# Side-chain replacements in a nanobody against a bacterial DUF6922 protein

Target, a bacterial DUF6922 domain-containing protein: MRKLPYFLEKYFWDVDFPGIDKKTYSAFIIERILEFGDKKSIRWMMNSFNLDEIKEVIIASRILSKKSANFWQIIFKIERDNILCFRKPSLQKQKMIWKY

Starting nanobody (numbered sequentially, not by an antibody scheme): QVQLVETGGGSVQAGDSLTLSCAASERISDFLIIGWYRQVPGKEREPVAALLVDTDFPNYADSVEGRFTISRDNAKNTMYLRMSSLKPEDTAVYYCAAADEITEDFEFQYWGQGTQVTVSS

Here is the predicted structure of the unmutated complex.
């Protein structure tokens, strides 16, 4: 009942996917879909969680890429100053390729 | 190859309405997101409106909210920007845009050629 649809499995490569349920792992699921999701996954997310819940994940995430955070900040009209990954040295995040 | 073509630009007076159209060579339903941008010469291109296609969730820049409406018509394979209560500050080249996936710096994968909107006081 609270199991995720099979088409999400590809986004949860590092965990026991059958063991993930929507209610217990909501923030984790939202964060993965925000970062990696396709149209179908994004539609499911928008229908499965309320907007405030999704916004809260965007605001509080420490691991969303700048690309994803910027995209969703614009879409959901979140104040950039509220977004944690922008207030951190976001250049460090964008330059994580360097592994400073 | 995806092509987007804007029409409907022109010169109007402050307070007037204008609707921009953007015809796509692919089905609108095949995109993740569609949007409109504008650019004033000498400034960076800025987002005006965006729409998550499957959910029809719209987003508007604060400067246009309440005055502009983004929409689509899947049967006509066209997206629209309805602009009302136009101001001289809305004068810009308007671009339609679309993407299949989340984009770097909110720069979409596919762009139209742009259409000029000029609003006189």
């Amino acid at each position: 009942m609270r199991k995720l649809p099979y088409f999400l499995e590809k986004y949860f490569w590092d965990v026991d996917f059958p063991g993930i349920d929507k209610k217990t792992y909501s923030a984790f699921i939202i964060e993965r879909i925000l970062e990696f999701g396709d149209k179908k996954s994004i539609r499911w997310m928008m229908n499965s969680f309320n907007l405030d819940e999704i916004k809260e994940v965007i605001i509080a995430s420490r691991i969303l890429s700048k690309k994803s955070a910027n995209f969703w900040q614009i879409i959901f009209k979140i104040e950039r100053d509220n977004i944690l990954c922008f207030r951190k040295p976001s250049l460090q995040k964008q330059k994580m390729i360097w592994k400073y | 190859q995806v092509q987007l073509v804007e029409t409907g630009g022109g010169s109007v007076q402050a307070g007037d309405s204008l609707t921009l159209s953007c015809a796509a060579s692919e089905r609108i339903s095949d995109f993740l997101i569609i949007g409109w941008y504008r650019q004033v010469p000498g400034k960076e291109r800025e987002p005006v409106a965006a729409l998550l296609v499957d959910t029809d969730f719209p987003n508007y820049a604060d400067s246009v909210e309440g005055r502009f409406t983004i929409s689509r018509d899947n049967a006509k394979n066209t997206m629209y920007l309805r602009m009302s209560s136009l101001k001289p500050e809305d004068t810009a080249v308007y671009y339609c845009a679309a993407a299949d996936e989340i984009t770097e710096d909110f720069e979409f994968q596919y762009w139209g050629q742009g259409t000029q909107v000029t609003v006189s006081s």

All structures and binding effects described here were computed, and none were measured.

1. Ile102Leu, in CDR3, brought a predicted loss relative to the starting design, which was kept. The isoleucine had rested against the target's Lys67, Phe71 and Trp72. With leucine the complex could not be modelled reliably, so contacts could not explain the result.

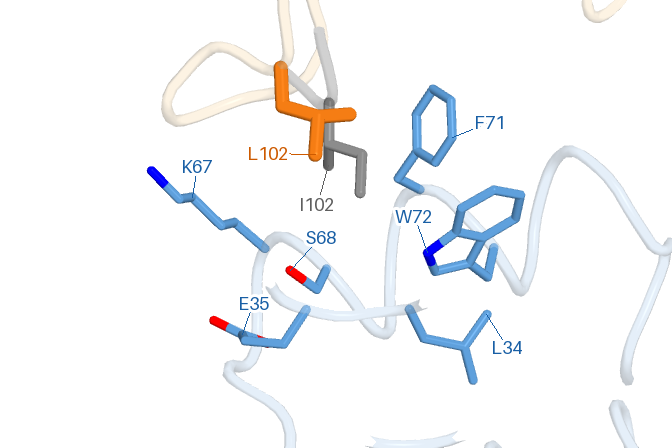
Ile102Leu near target Lys67, Phe71 and Trp72, with the old side chain gray, the new one orange and target residues blue. In every panel, a dashed line is a polar contact in that particular model; the description keeps to bonds found in a majority of the models.

2. Thr55Val, in CDR2, gave a predicted gain and made this the best design so far. Threonine had contacted target Arg43 and Met46, whereas valine kept only Met46. Exchanging a hydroxyl for a methyl group probably suited that nonpolar neighbor. The binder's Asp54 also formed a salt bridge with target Lys39, although its Leu52 left target Ile75.

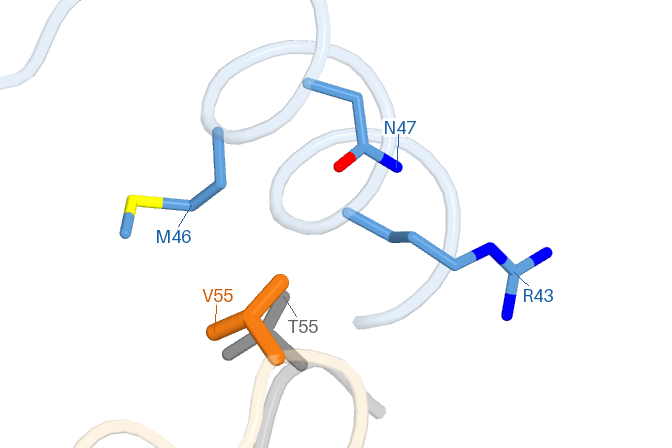
Thr55Val beside target Arg43, Met46 and Asn47.

3. Asp30Phe and Leu32Ile in CDR1, with Thr103Tyr and Glu104Trp in CDR3, produced a predicted loss and were dropped. Ile32 preserved leucine's contacts with target Lys39 and Ile42, Trp104 leaned on target Lys67, and Tyr103 only grazed target Phe71. The binder shifted, and Phe30 gained a backbone hydrogen bond to Lys39 while Ser29 lost its own. The new Asp54 salt bridge also broke, a possible cost that could not be traced to one replacement.

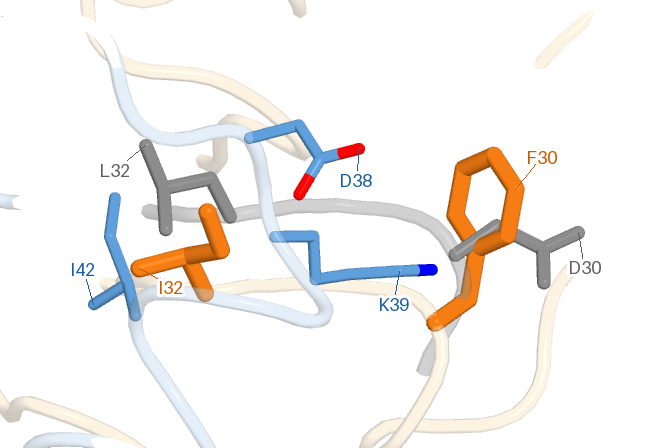
Leu32Ile and Asp30Phe near target Asp38, Lys39 and Ile42.

4. For Phe31Leu, in CDR1, the result was a predicted loss, and phenylalanine stayed. It had only brushed target Lys39, whereas Leu31 and its neighbor Asp30 both made backbone hydrogen bonds to that lysine. These added contacts did not account for the outcome.

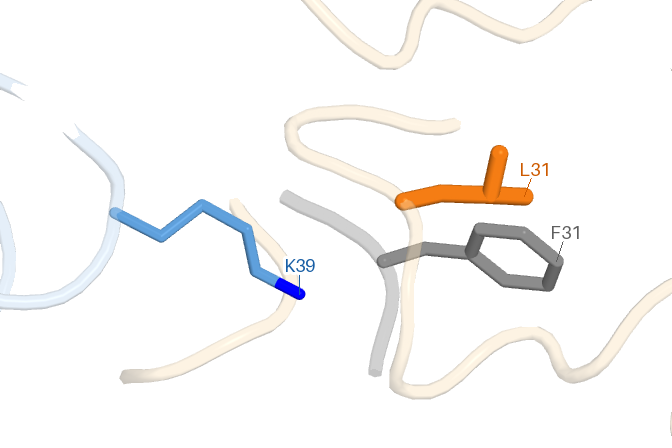
Phe31Leu beside target Lys39.

5. Ser29Tyr with Leu32Gln caused a large predicted loss, and both were discarded. In CDR1, the Ser29 backbone had bonded to target Lys39, and Leu32 had lain against Lys39 and Ile42. No dependable model of the new complex emerged. A polar amide may have suited Ile42 poorly, but the bulky tyrosine could also have been responsible.

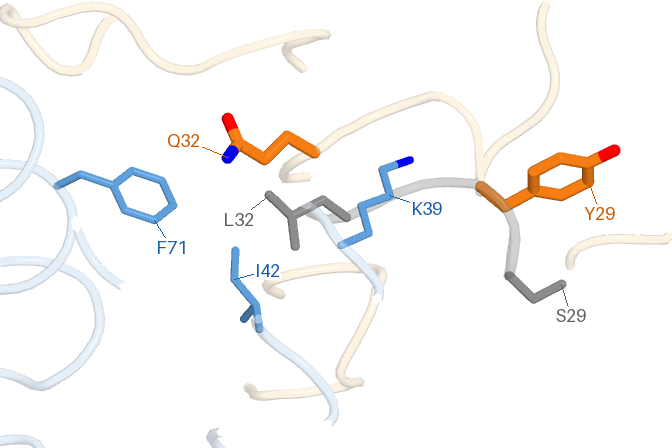
Leu32Gln and Ser29Tyr near target Lys39, Ile42 and Phe71.

6. Phe57Ile in CDR2 and Glu104Thr in CDR3 also led to a large predicted loss and were not kept. The phenyl ring had covered a hydrophobic patch formed by target Met46, Leu51, Ile75 and Phe76. The smaller, branched isoleucine scarcely reached it, which seems the likelier cause, since Thr104 made firmer contact with target Lys67 than glutamate had. Framework residues Tyr60 and Asp62 also lost their hydrogen bond and salt bridge, respectively, to target Lys77.

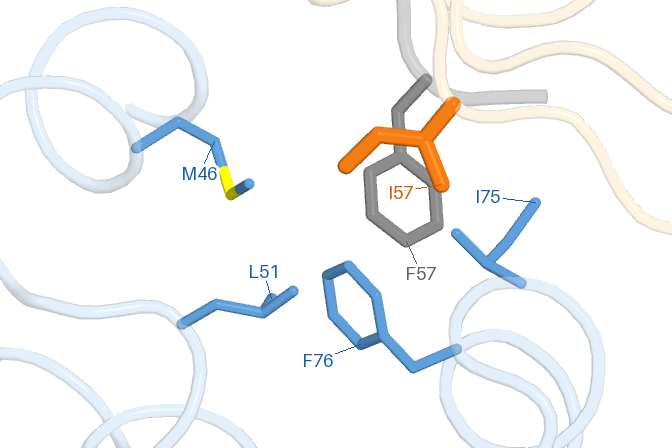
Phe57Ile among target Met46, Leu51, Ile75 and Phe76.

7. Phe31Leu paired with Glu107Ile left predicted binding about unchanged, so the Thr55Val design remained the best so far. Leu31 again bonded to target Lys39 through its backbone. Position 107 in CDR3, previously without a stable contact, now met target Phe71 and Ile74. As the binder moved, however, its Phe106 left Phe71 and its Ile102 left target Trp72, so new hydrophobic contacts may simply have offset old ones.

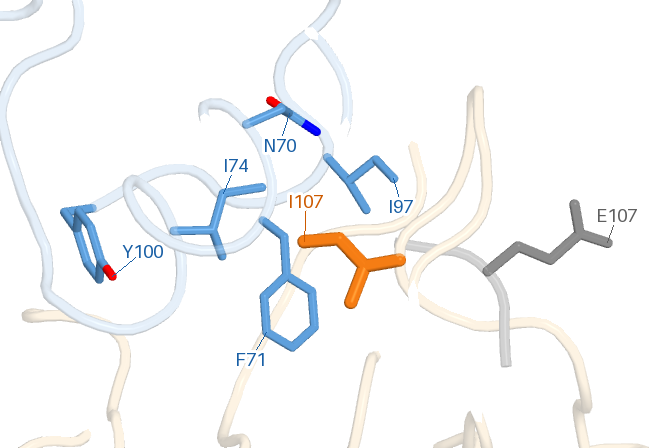
Glu107Ile near target Asn70, Phe71 and Ile74.

8. A predicted loss followed Ile102Ser and Glu107Gln, and neither was retained. Serine gave up isoleucine's contacts with target Lys67, Phe71 and Trp72, and Gln107 touched the target only lightly. The binder settled differently, its Phe106 leaving target Ile74 and Ile75 for Ile42. Poorer coverage of this nonpolar surface was a plausible cause.

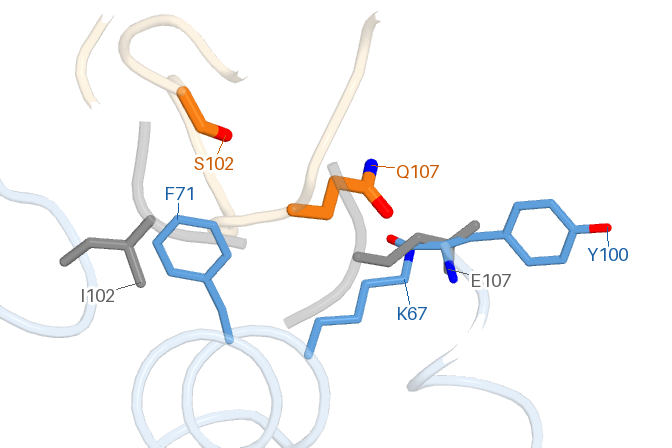
Ile102Ser and Glu107Gln near target Lys67, Phe71 and Tyr100, with the old binder superimposed on the new pose.

9. Asp30Phe, Leu32Ile, Asp105Asn and Phe106Met together incurred a large predicted loss and were set aside. They removed, among other things, the CDR3 ring that had lain against target Phe71, Ile74 and Ile75. The binder's placement was too uncertain to show which replacement mattered.

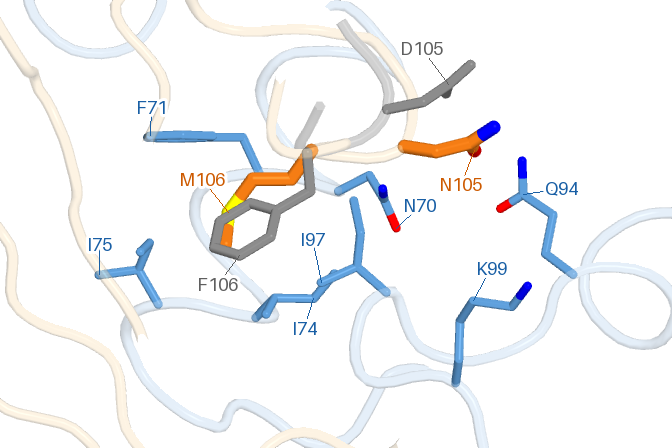
Phe106Met and Asp105Asn near target Phe71, Ile74, Ile75 and Lys99.

10. Ala99Val, Ile102Leu, Glu104Asp and Phe106His, all in CDR3, yielded a predicted gain and were carried forward together. The binder shifted so that Val99 and Phe108 reached target Phe71, and Leu102 lay against target Gly37, Ile42, Phe71 and Trp72. His106 sat among target Glu35, Lys67, Ser68 and Phe71 and hydrogen-bonded to the backbone of Leu34 and Glu35, which a phenyl ring cannot do. Asp104 stayed peripheral, while the binder's Asp105 formed a salt bridge with Lys67. No replacement could be credited individually, but Ile102Leu had been unfavorable alone, so its effect apparently depended on its surroundings.

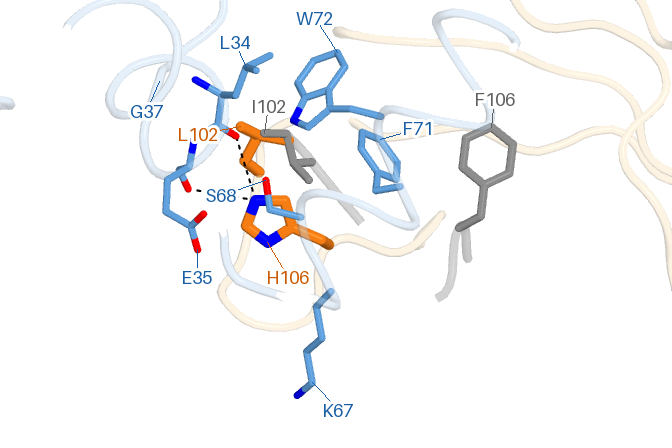
Ile102Leu and Phe106His among target Leu34, Glu35, Gly37, Phe71 and Trp72.

11. Leu32Gln with Val99Ile resulted in a large predicted loss, leaving design 10 in place. Ile99 still contacted target Phe71, but Gln32 held only target Lys39 and let go of Ile42. Binder backbone hydrogen bonds from Ser29 and Phe31 to Lys39, and from Tyr60 to target Lys77, disappeared. Together with design 5, this suggested a need for a nonpolar residue at 32, although glutamine was never tried alone.

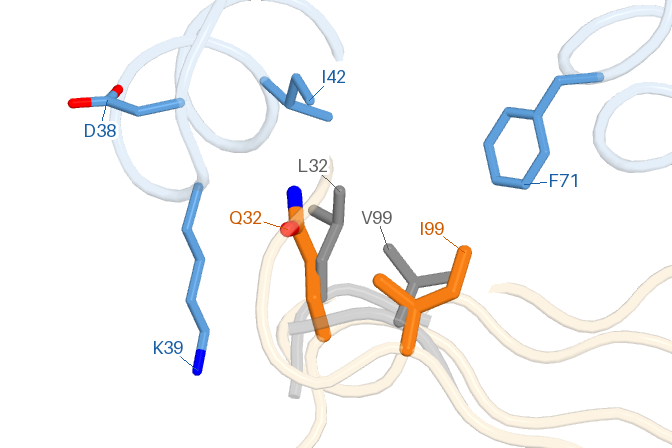
Leu32Gln and Val99Ile near target Lys39, Ile42 and Phe71.

12. Phe57Met and Asp105Ser registered a predicted loss and were dropped. Methionine reached the same target residues as the ring, Met46, Leu51 and Phe76, whereas uncharged serine forfeited the salt bridge to target Lys67. Either the missing charge or the more flexible side chain at 57 could have contributed.

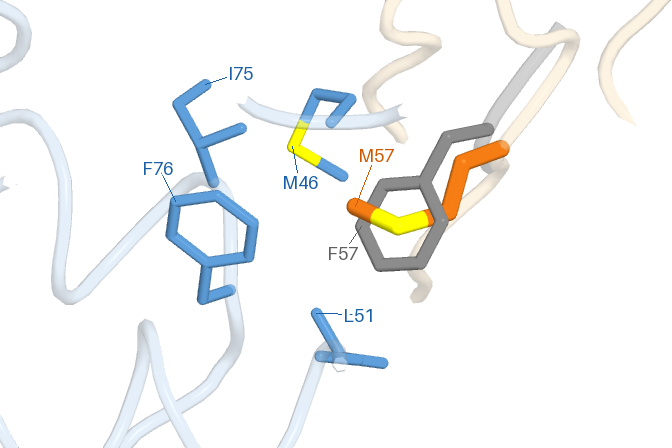
Phe57Met among target Met46, Leu51, Ile75 and Phe76.

13. With Asp30Phe and Phe31His came another predicted loss, and design 10 remained the best so far. The backbone hydrogen bond to target Lys39 passed from binder position 31 to 30, leaving His31 in only faint contact. This small exchange offered no clear explanation.

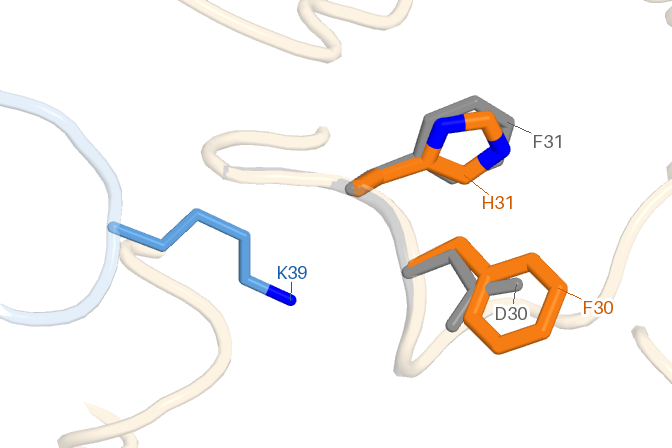
Asp30Phe and Phe31His beside target Lys39.

14. Phe31Leu combined with Leu52Ile delivered a predicted gain, creating a new best design so far. In CDR2, Leu52 had contacted target Ile42 and Met46. Isoleucine, branched closer to the backbone, met Met46, Ile75 and Phe76 instead. Leu31 lacked the backbone bond that Phe31 had made to target Lys39, and the binder's Asn59 lost its bond to the backbone of target Ile74. A better hydrophobic fit at 52 was the likelier source of the gain, though that replacement was not isolated.

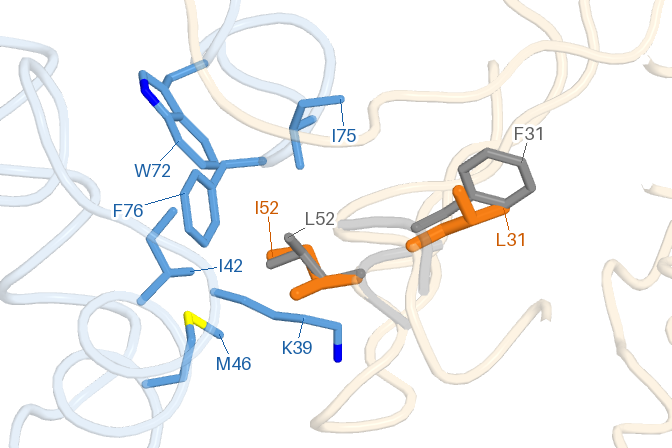
Leu52Ile and Phe31Leu near target Lys39, Met46, Ile75 and Phe76.

15. Asp30Phe on its own made no appreciable difference to predicted binding and was not adopted. Both side chains merely skimmed target Lys39, so this CDR1 position probably lay too far toward the edge for its chemistry to matter much.

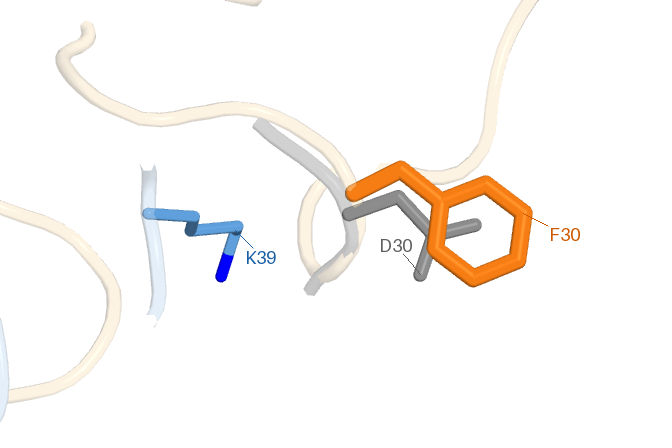
Asp30Phe beside target Lys39.

16. Leu102Asp was likewise about neutral in the predictions, and leucine was retained. Aspartate abandoned the contacts with target Gly37, Ile42, Phe71 and Trp72, and the binder's Asp105 traded its salt bridge to target Lys67 for a backbone hydrogen bond. Meanwhile, binder residues Glu101 and Thr103 bonded to the target backbone at Lys39 and Gly37, respectively. These polar contacts may have compensated for the missing hydrophobic ones.

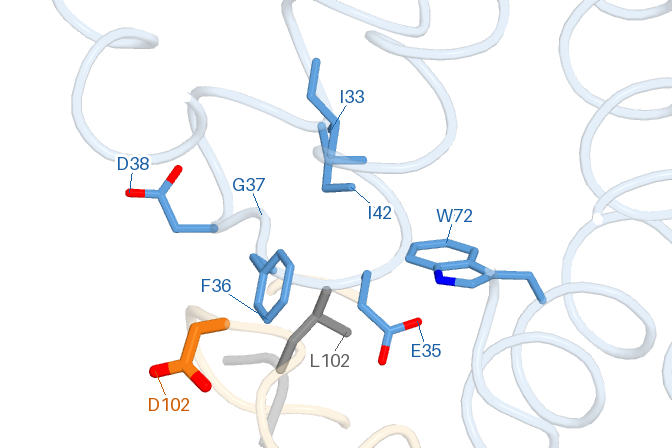
Leu102Asp near target Gly37, Asp38, Ile42 and Trp72.

17. Ile33His, Phe57Tyr, Glu107Lys and Phe108Thr produced a large predicted loss and were discarded. Ile33 in CDR1 had contacted target Phe71, Trp72 and Ile75, Phe108 had shared Phe71 and Ile75, and Phe57 had covered the patch around target Met46. Adding polar groups at all these places may have spoiled the hydrophobic interface, but there was no trustworthy model in which to check.

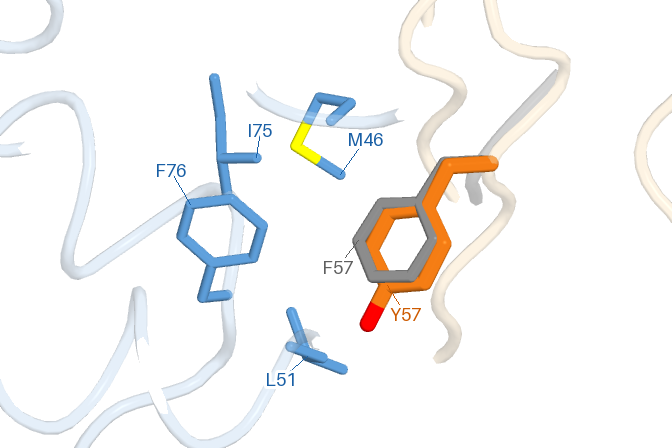
Phe57Tyr among target Met46, Leu51, Ile75 and Phe76.

18. Asp105Trp led to a predicted loss, so aspartate stayed. Tryptophan gave up the salt bridge to target Lys67, bonded to the backbone of target Gly37 and lay against Ile42, Phe71 and Trp72. The binder's Leu102 lost most of that same site, and its Glu101 approached the like-charged target Asp38. The large ring appeared to displace existing contacts more than add to them.

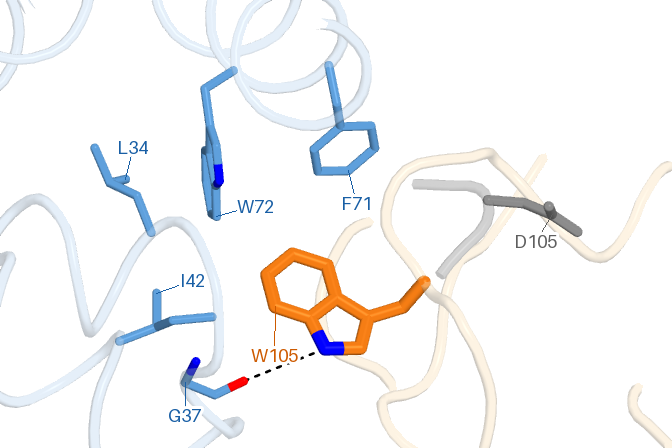
Asp105Trp near target Gly37, Ile42, Phe71 and Trp72, with the old binder superimposed on the new pose.

19. Leu31Tyr, Leu32Met, Asp54Trp and His106Tyr brought a large predicted loss and were not kept. Tyr31 made no lasting contact, while Met32 preserved leucine's partners. Trp54 still lay against target Lys39 and Arg43 but could not form aspartate's salt bridges to them. Tyr106 kept the hydrogen bond to the backbone of target Glu35 but not that to Leu34. These missing polar interactions probably mattered, despite a new salt bridge from the binder's Asp100 to Lys39.

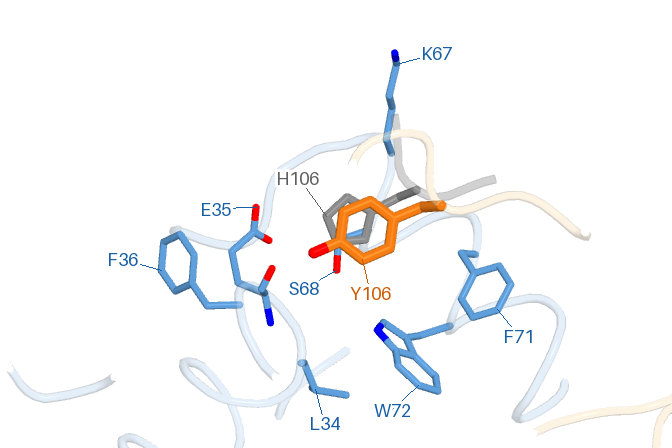
His106Tyr among target Leu34, Glu35, Lys67, Ser68 and Phe71.

Design 14 was the best overall, with a confidently modelled interface and a large predicted gain over the start. It carried Phe31Leu, Leu52Ile, Thr55Val, Ala99Val, Ile102Leu, Glu104Asp and Phe106His.

Final sequence: QVQLVETGGGSVQAGDSLTLSCAASERISDLLIIGWYRQVPGKEREPVAALIVDVDFPNYADSVEGRFTISRDNAKNTMYLRMSSLKPEDTAVYYCAAVDELTDDHEFQYWGQGTQVTVSS

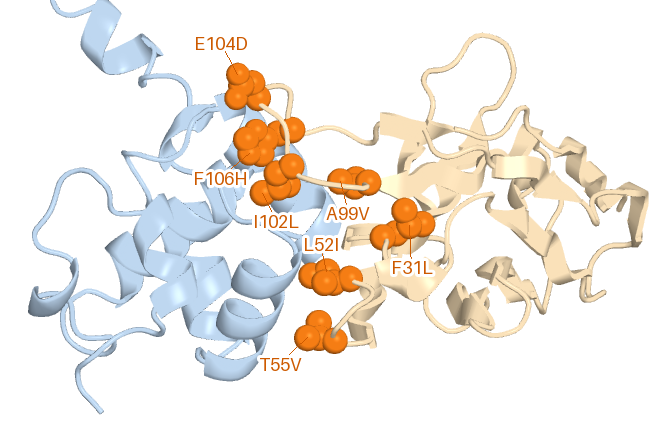
The final complex, with the target pale blue, the binder pale orange and side chains that differ from the start shown as orange spheres.

Against this target, the predictions favored nonpolar side chains over a largely helical surface. The binder's Ile52, Val55 and Phe57 covered the patch made by target Met46, Leu51, Ile75 and Phe76. Its Ile33, Val99, Leu102 and Phe108 gathered around target Phe71, and its Leu32 met target Ile42. Of these choices, only valine at 55 produced a gain when tried alone, and position 102 also tolerated aspartate.

Around this core, the favored design placed acidic residues opposite the target's basic ones: Asp54 facing Lys39 and Arg43, Asp62 and Glu65 facing Lys77, and Asp105 facing Lys67. At binder position 106 it used histidine, a ring able to hydrogen-bond to the target backbone at Leu34 and Glu35.

The predictions disfavored tryptophan at binder position 105, as well as combinations that put glutamine at 32, replaced Phe57, removed the charge at 54 or made 33 and 108 polar. Added aromatic bulk at the peripheral position 30 offered no predicted benefit.